The target is a Basidiomycota NAD(+)-dependent glycerol-3-phosphate dehydrogenase: MSTQTNGTTMTNGPQHANGSDKERVVIIGSGNWQVLSTLGSAIASVAAKNVLLHHELFHPEVKMWVFEEDYEGKPLTRVINETHMNPRYLPDIPLGDNVTAEPDLGKALQGATALVFVMPHQFFRKALDGIKGKVSQNARAVSLIKGVDVHGTKIQAYATIVNEELGISCSSLSGANIATEVAEGKFSESTLGVPSPDGFEGDPDTLPDARLWKPLFDTKTFSISVVADVEGVGLCGALKNIVAVAAGFIDGLGWGSNSKAAIMRIGMNEIKDFSLEYFPTTRAETFLEQSCGIADIITSCLGGRNRKVAEAMVKEGKPFQELEESMLKGQKLQGPETALHVHEFLAARGTKRPGGYPLFDAVWRICYEGAKPESIIDKL

The starting design is a 63-residue minibinder: MLDISVYDDPDDFQEDQYMDFLEELKKESGDDSPDFSDEQYKKAQKLLEEAMKEYLEYMEEKK

The target site has a basic side, with Lys146, Arg305, Lys308 and Lys329, and an aromatic side, with Trp33, Tyr89 and Phe123. The binder's acidic opening loop and first helix meet the basic side, while both of its helices reach the aromatics. All structures here are models, and every outcome is computed rather than measured.

## Design 1

Met1Ala at the binder's N-terminus, with Pro10Gln and Glu15Tyr in helix 1, scores far below the starting design. Originally, Met1 only grazes target Lys329, Pro10 rests on target Thr180, and Glu15 lies against target Pro120 while hydrogen-bonding to Gln122. The variant cannot be placed reliably. Tyrosine may be too bulky at position 15, but no single substitution can be blamed.

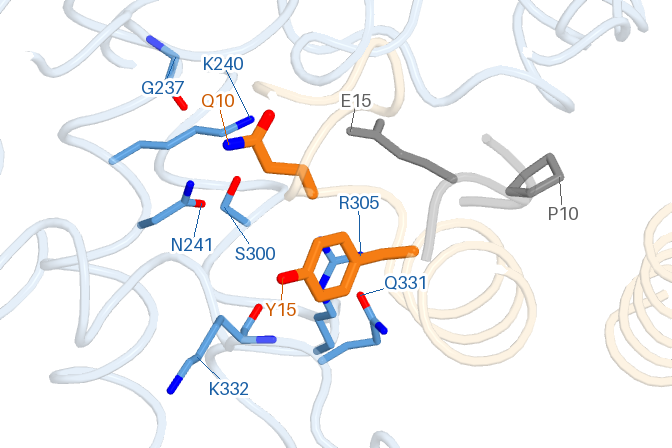
Glu15Tyr and Pro10Gln are overlaid on the earlier pose, old side chains gray and new ones orange, with target residues including Lys240, Arg305 and Gln331 in blue. Dashes in these pictures mark polar contacts in a single prediction; some don't hold up in repeat predictions, and the text doesn't count them.

## Design 2

Asp11Ile, early in helix 1, scores below the start. Asp11 sits against target Ser37 and Thr38 and hydrogen-bonds to the backbone of Thr38 and Leu39. Isoleucine's side chain cannot form such bonds, which probably explains why the variant finds no dependable position.

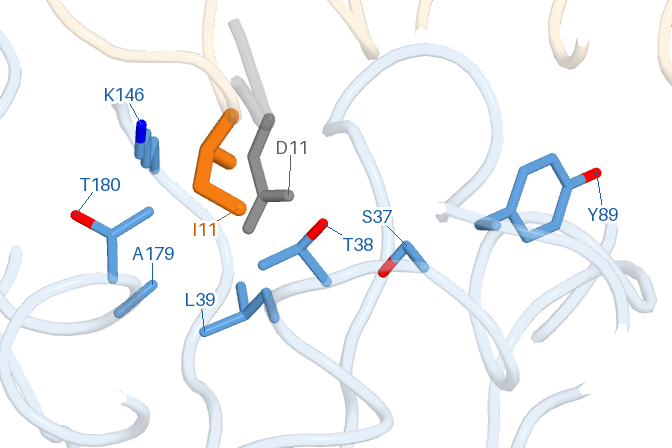
Asp11Ile is shown with target Ser37, Thr38 and Leu39.

## Design 3

The loop substitutions Leu2Val and Asp32Thr come with Gln45Ser in helix 2. This design scores above the start and becomes the running best. Val2 keeps leucine's contacts with target Leu328 and Lys329, and position 32 has no lasting contact either way. The shorter Ser45 only brushes target Arg88, where glutamine packed, while binder Lys42 gains contact with target Glu69. Helix 2 may settle more comfortably, though the contacts offer no clear cause.

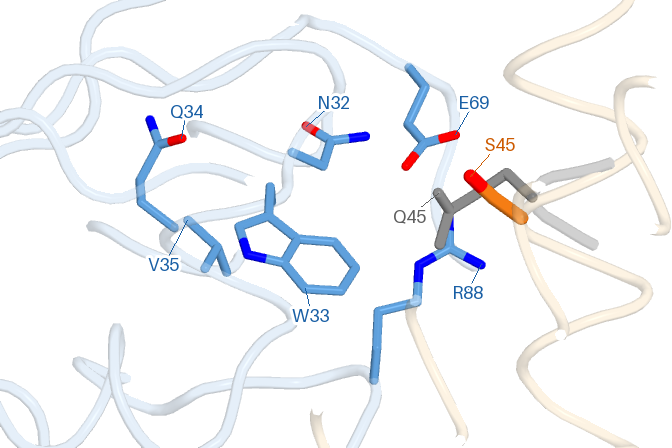
Gln45Ser is shown with target Asn32, Glu69 and Arg88.

## Design 4

With Pro10Lys, Glu15Lys and Asp16Gly in helix 1, the design falls far below the running best. Its placement is uncertain. The replaced residues met target Thr180, Gln122 and Arg305 respectively, the last through a salt bridge. Removing acids and adding lysines probably suits this basic surface poorly, and glycine may also loosen the helix.

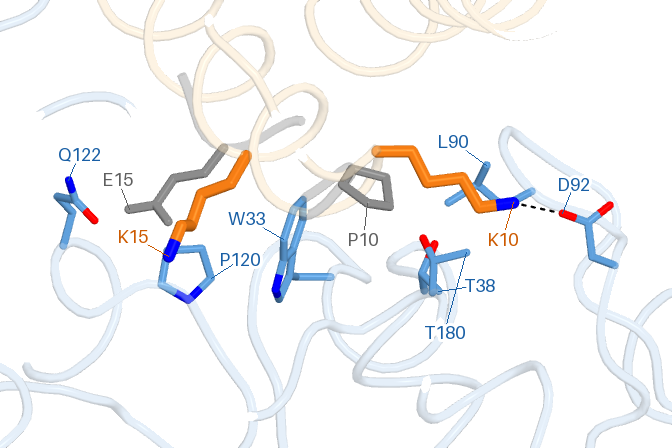
Glu15Lys and Pro10Lys appear with target Trp33, Pro120, Gln122 and Thr180.

## Design 5

Tyr18Val, midway along helix 1, scores below the running best. Valine still touches target Phe123, but a small, branched side chain probably covers it less well than a ring, and is less suited to a helix. Elsewhere, binder Gln14 and Lys42 lose contact with target Leu36 and Glu69, respectively.

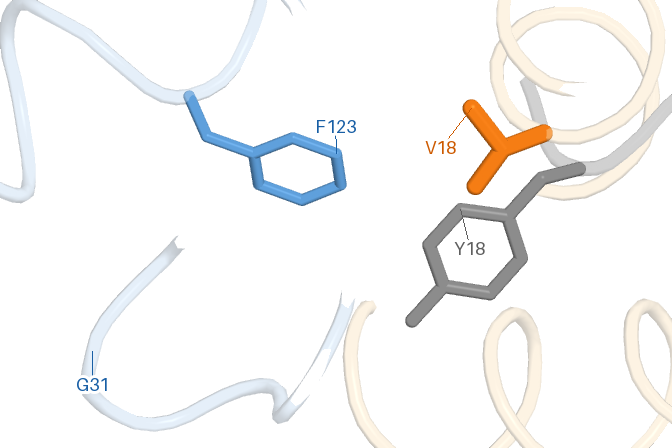
Tyr18Val is shown with target Gly31 and Phe123.

## Design 6

Gln14Tyr and Glu15Leu in helix 1, plus Tyr41Phe in helix 2, score about level with the running best and are not kept. Tyr14 trades a hydrogen bond to the backbone of target Leu36 for added packing against Ser37 and Tyr89. Leu15 retains glutamate's packing but loses its hydrogen bond to target Gln122. Phe41 reaches beyond target Phe123 to Gly31, Phe67 and Lys126. The extra packing may simply offset the lost polar bonds.

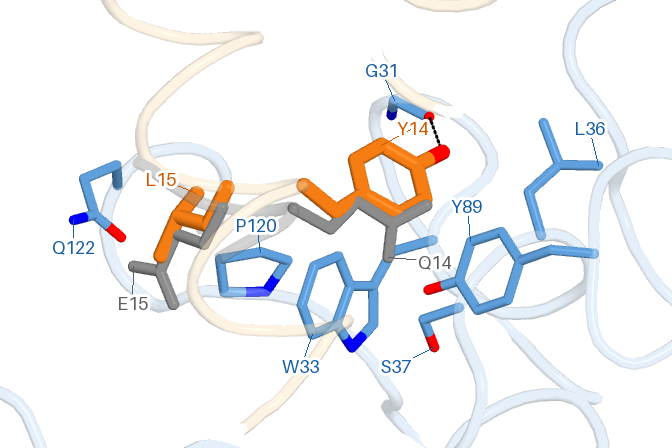
Gln14Tyr and Glu15Leu appear with target Trp33, Leu36, Tyr89 and Gln122.

## Design 7

Combining Gln14Met and Asp20Tyr in helix 1 with Tyr41Glu makes little difference, so the running best stands. Met14 stays on target Trp33 but lacks the hydrogen bond to Leu36. Tyr20 touches target Lys329 without aspartate's salt bridge, while Glu41 leaves target Phe123 to pair with Lys126. These gains and losses plausibly cancel.

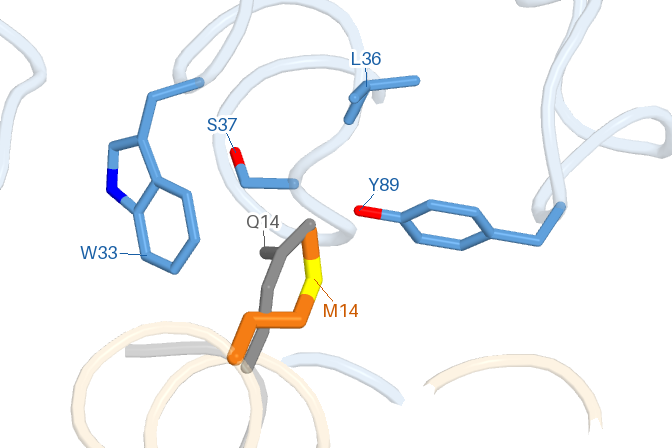
Gln14Met is shown with target Trp33, Leu36, Ser37 and Tyr89.

## Design 8

Gln14Ala and Tyr41Val, one in each helix, score above the running best, and both carry forward. Ala14 keeps only the contact with target Trp33, and Val41 meets target Gly31 and Phe67 instead of Phe123. Binder Tyr18 now hydrogen-bonds to the backbone of target Gly31 and touches Leu36. Binder Glu15 exchanges its hydrogen bond to target Gln122 for a salt bridge with Lys146. Smaller side chains may let their neighbors seat better, though neither substitution is tested alone.

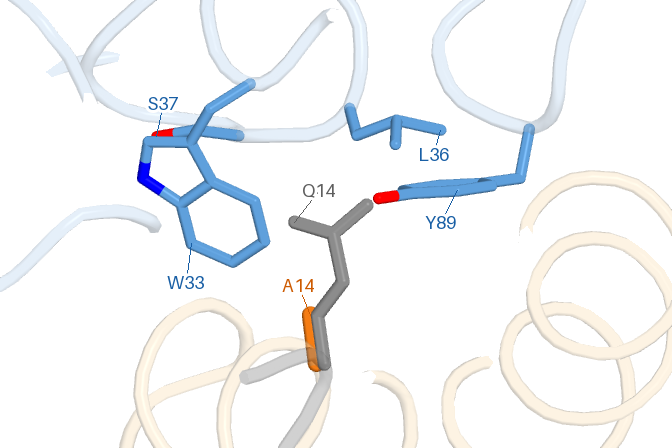
Gln14Ala is shown with target Trp33, Leu36, Ser37 and Tyr89.

## Design 9

Asp16Glu in helix 1 scores below the running best. The salt bridge to target Arg305 survives, but binder Asp12 loses its backbone hydrogen bond with that arginine. Further along, binder Asp20 stops packing against target Lys329, and binder Glu23 loses its hydrogen bond to target Gln331. The extra methylene seems to nudge the helix out of place, even with charge conserved.

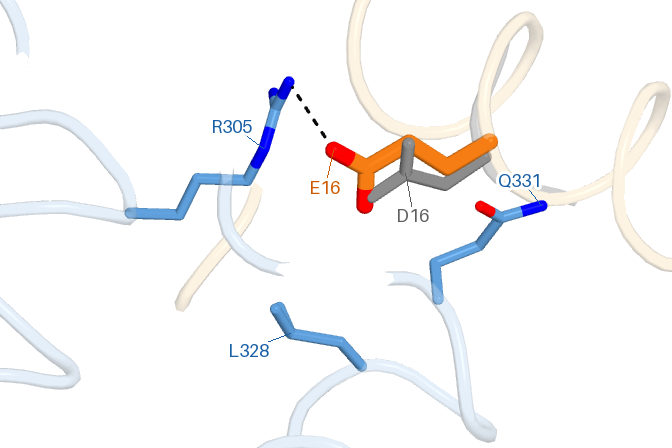
Asp16Glu is shown with target Arg305, Leu328 and Gln331.

## Design 10

Tyr7Asp in the opening loop, Tyr18Gln in helix 1 and Ser45Tyr in helix 2 together score far below the running best. Tyr7 lay against target Arg305 and Leu328, Tyr18 against target Trp33 and Phe123, and Ser45 only skimmed the surface. Losing those rings, or crowding position 45, could be responsible, but the modelled complex is too uncertain to tell.

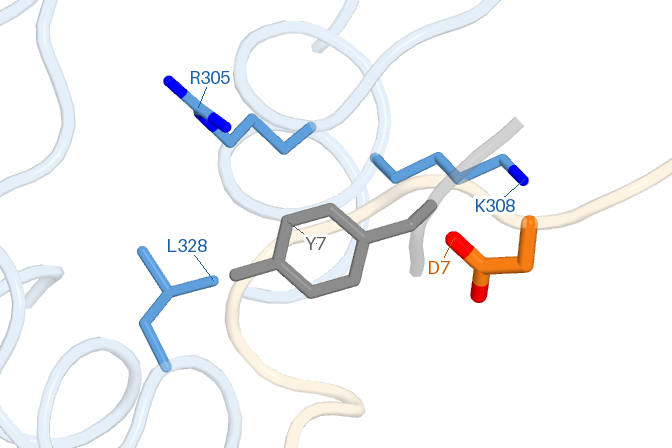
Tyr7Asp is overlaid on the earlier pose with target Arg305, Lys308 and Leu328.

## Design 11

Asp12Pro and Leu22Val, both in helix 1, put the design far below the running best. Asp12 formed a salt bridge with target Lys146 and a backbone hydrogen bond with Arg305, while Leu22 touched target Phe123. No trustworthy arrangement emerges for the variant. Proline lacks both the charge and a backbone NH, making it the likelier cause, although Val22 may contribute.

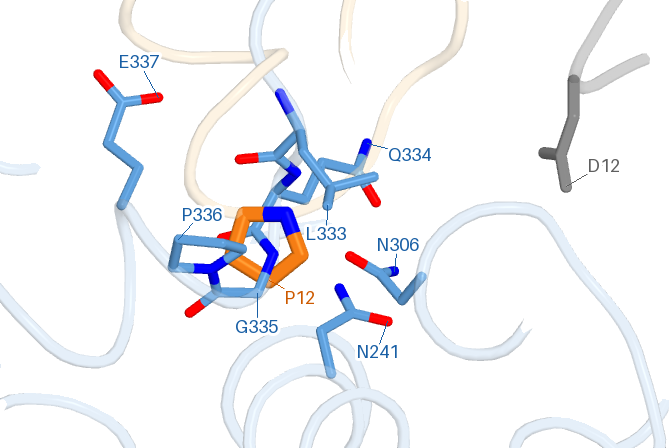
Asp12Pro is overlaid on the earlier pose with target Asn241, Asn306 and Gln334.

## Design 12

Asp8Glu in the opening loop, Pro10Ser in helix 1 and Lys42Arg in helix 2 score on a par with the running best and are dropped. Glu8 keeps the salt bridge to target Lys308 but loses the hydrogen bond to Gly304. Ser10 replaces packing against target Thr180 with a hydrogen bond to Thr38. Arg42 preserves lysine's packing and bonds to the backbone of target Glu68. Retained charges and compensating contacts may explain the tie.

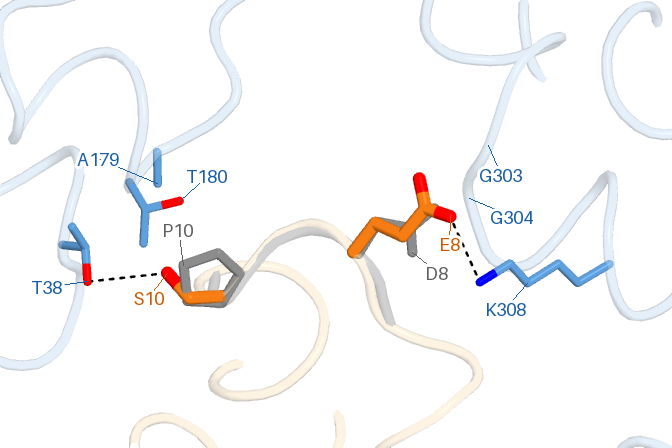
Asp8Glu and Pro10Ser appear with target Thr38, Thr180, Gly304 and Lys308.

## Design 13

Asp11Thr, Glu15Leu and Asp16Tyr, all in helix 1, score far below the running best. Thr11 loses the hydrogen bonds to the target backbone at Thr38 and Leu39. Leu15 and Tyr16 still touch the target but cannot form salt bridges with its Lys146 and Arg305, and binder Asp12 also loses its pairing with that lysine. Since Leu15 is tolerated in design 6, positions 11 and 16 are the stronger suspects, though the surrounding sequence differs.

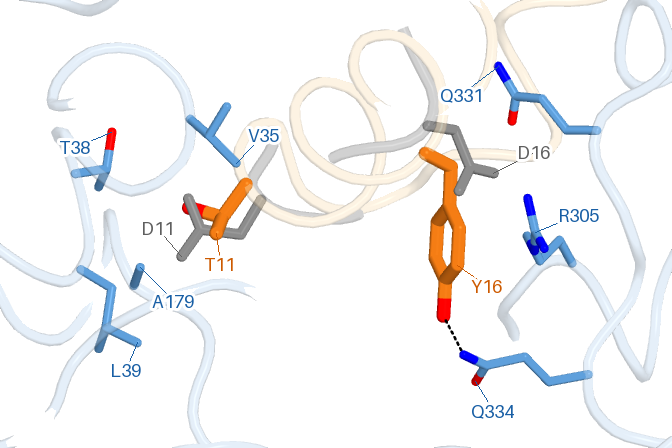
Asp11Thr and Asp16Tyr appear with target Thr38, Leu39, Arg305 and Gln334.

## Design 14

Pairing Asp16Asn with Asp35Gln, in the loop between the helices, gives a design far below the running best. Asn16 hydrogen-bonds to target Gln331 and Gln334 but forfeits the Arg305 salt bridge. Gln35 moves from target Lys126 to Asp129. Binder Asp8 and Asp12 lose their salt bridges too. Asparagine nearly matches aspartate in size, so lost charge is a plausible cause, although both substitutions remove an acid.

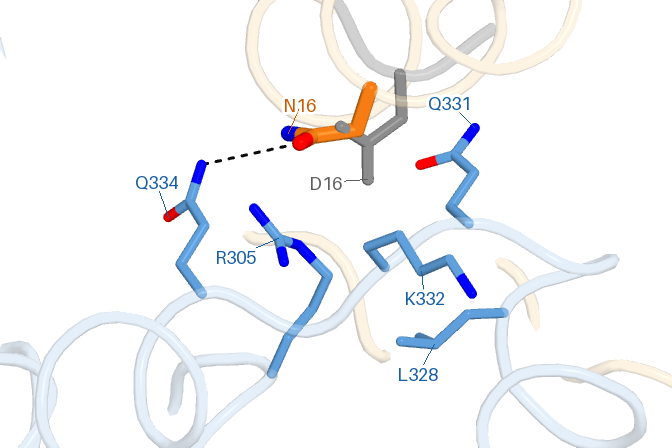
Asp16Asn is shown with target Arg305, Gln331 and Gln334.

## Design 15

Glu49Ala in helix 2 scores above the running best and is kept. Glutamate formed a salt bridge with target Arg88 and a hydrogen bond with Tyr71; alanine retains only the packing against Tyr89. Far away, binder Val6 gains a backbone hydrogen bond with target Lys308, and binder Pro10 gains contact with target Thr38 and Ala179. A small, helix-favoring residue may let the whole binder sit better, outweighing the lost salt bridge.

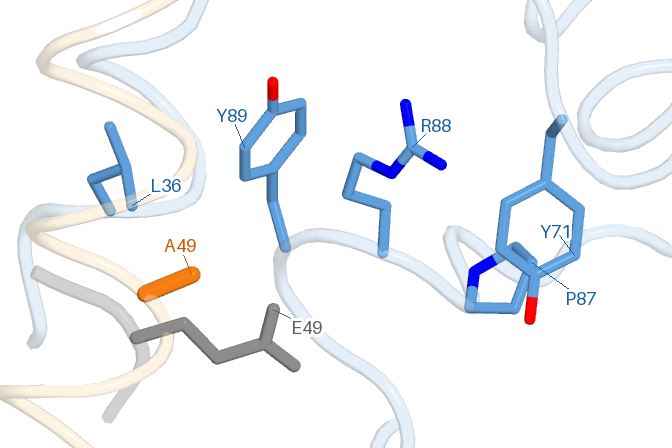
Glu49Ala is shown with target Tyr71, Arg88 and Tyr89.

## What the predictions favor

Design 15 is the overall best and scores far above the start, with a confidently predicted interface. It carries Leu2Val, Gln14Ala, Asp32Thr, Tyr41Val, Gln45Ser and Glu49Ala.

Its sequence is: MVDISVYDDPDDFAEDQYMDFLEELKKESGDTSPDFSDEQVKKASKLLAEAMKEYLEYMEEKK

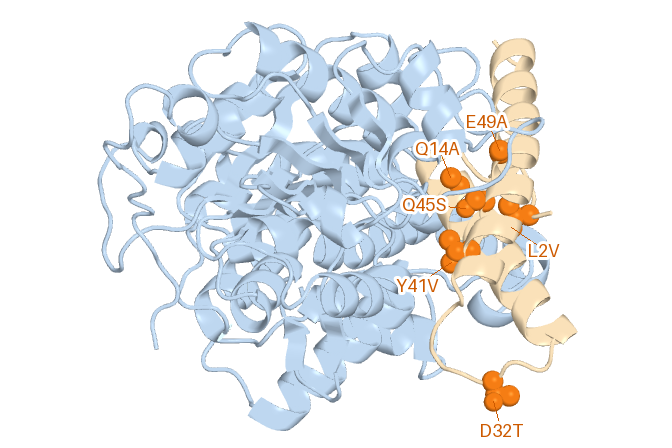
The final complex shows the target in pale blue and the binder in pale orange, with substituted side chains as orange spheres.

On the basic side, the predictions favor precisely placed acids. Binder Asp11 holds the target backbone at Thr38 and Leu39, and binder Asp16 pairs with target Arg305, where even glutamate scores lower. Binder Asp12 and Glu15 meet target Lys146, and either acid at binder position 8 can pair with target Lys308.

On the aromatic side, they favor tyrosine over valine at binder position 18, against target Trp33 and Phe123, with the binder's hydrophobic Met19 and Leu22 alongside. Small side chains do well at binder positions 14, 41, 45 and 49, although only Ala49 is tested alone.

The predictions argue against neutralizing or reversing the charge of the binder's acidic cluster and, less certainly, against putting proline or glycine within helix 1 or removing the rings of Tyr7 and Tyr18 together.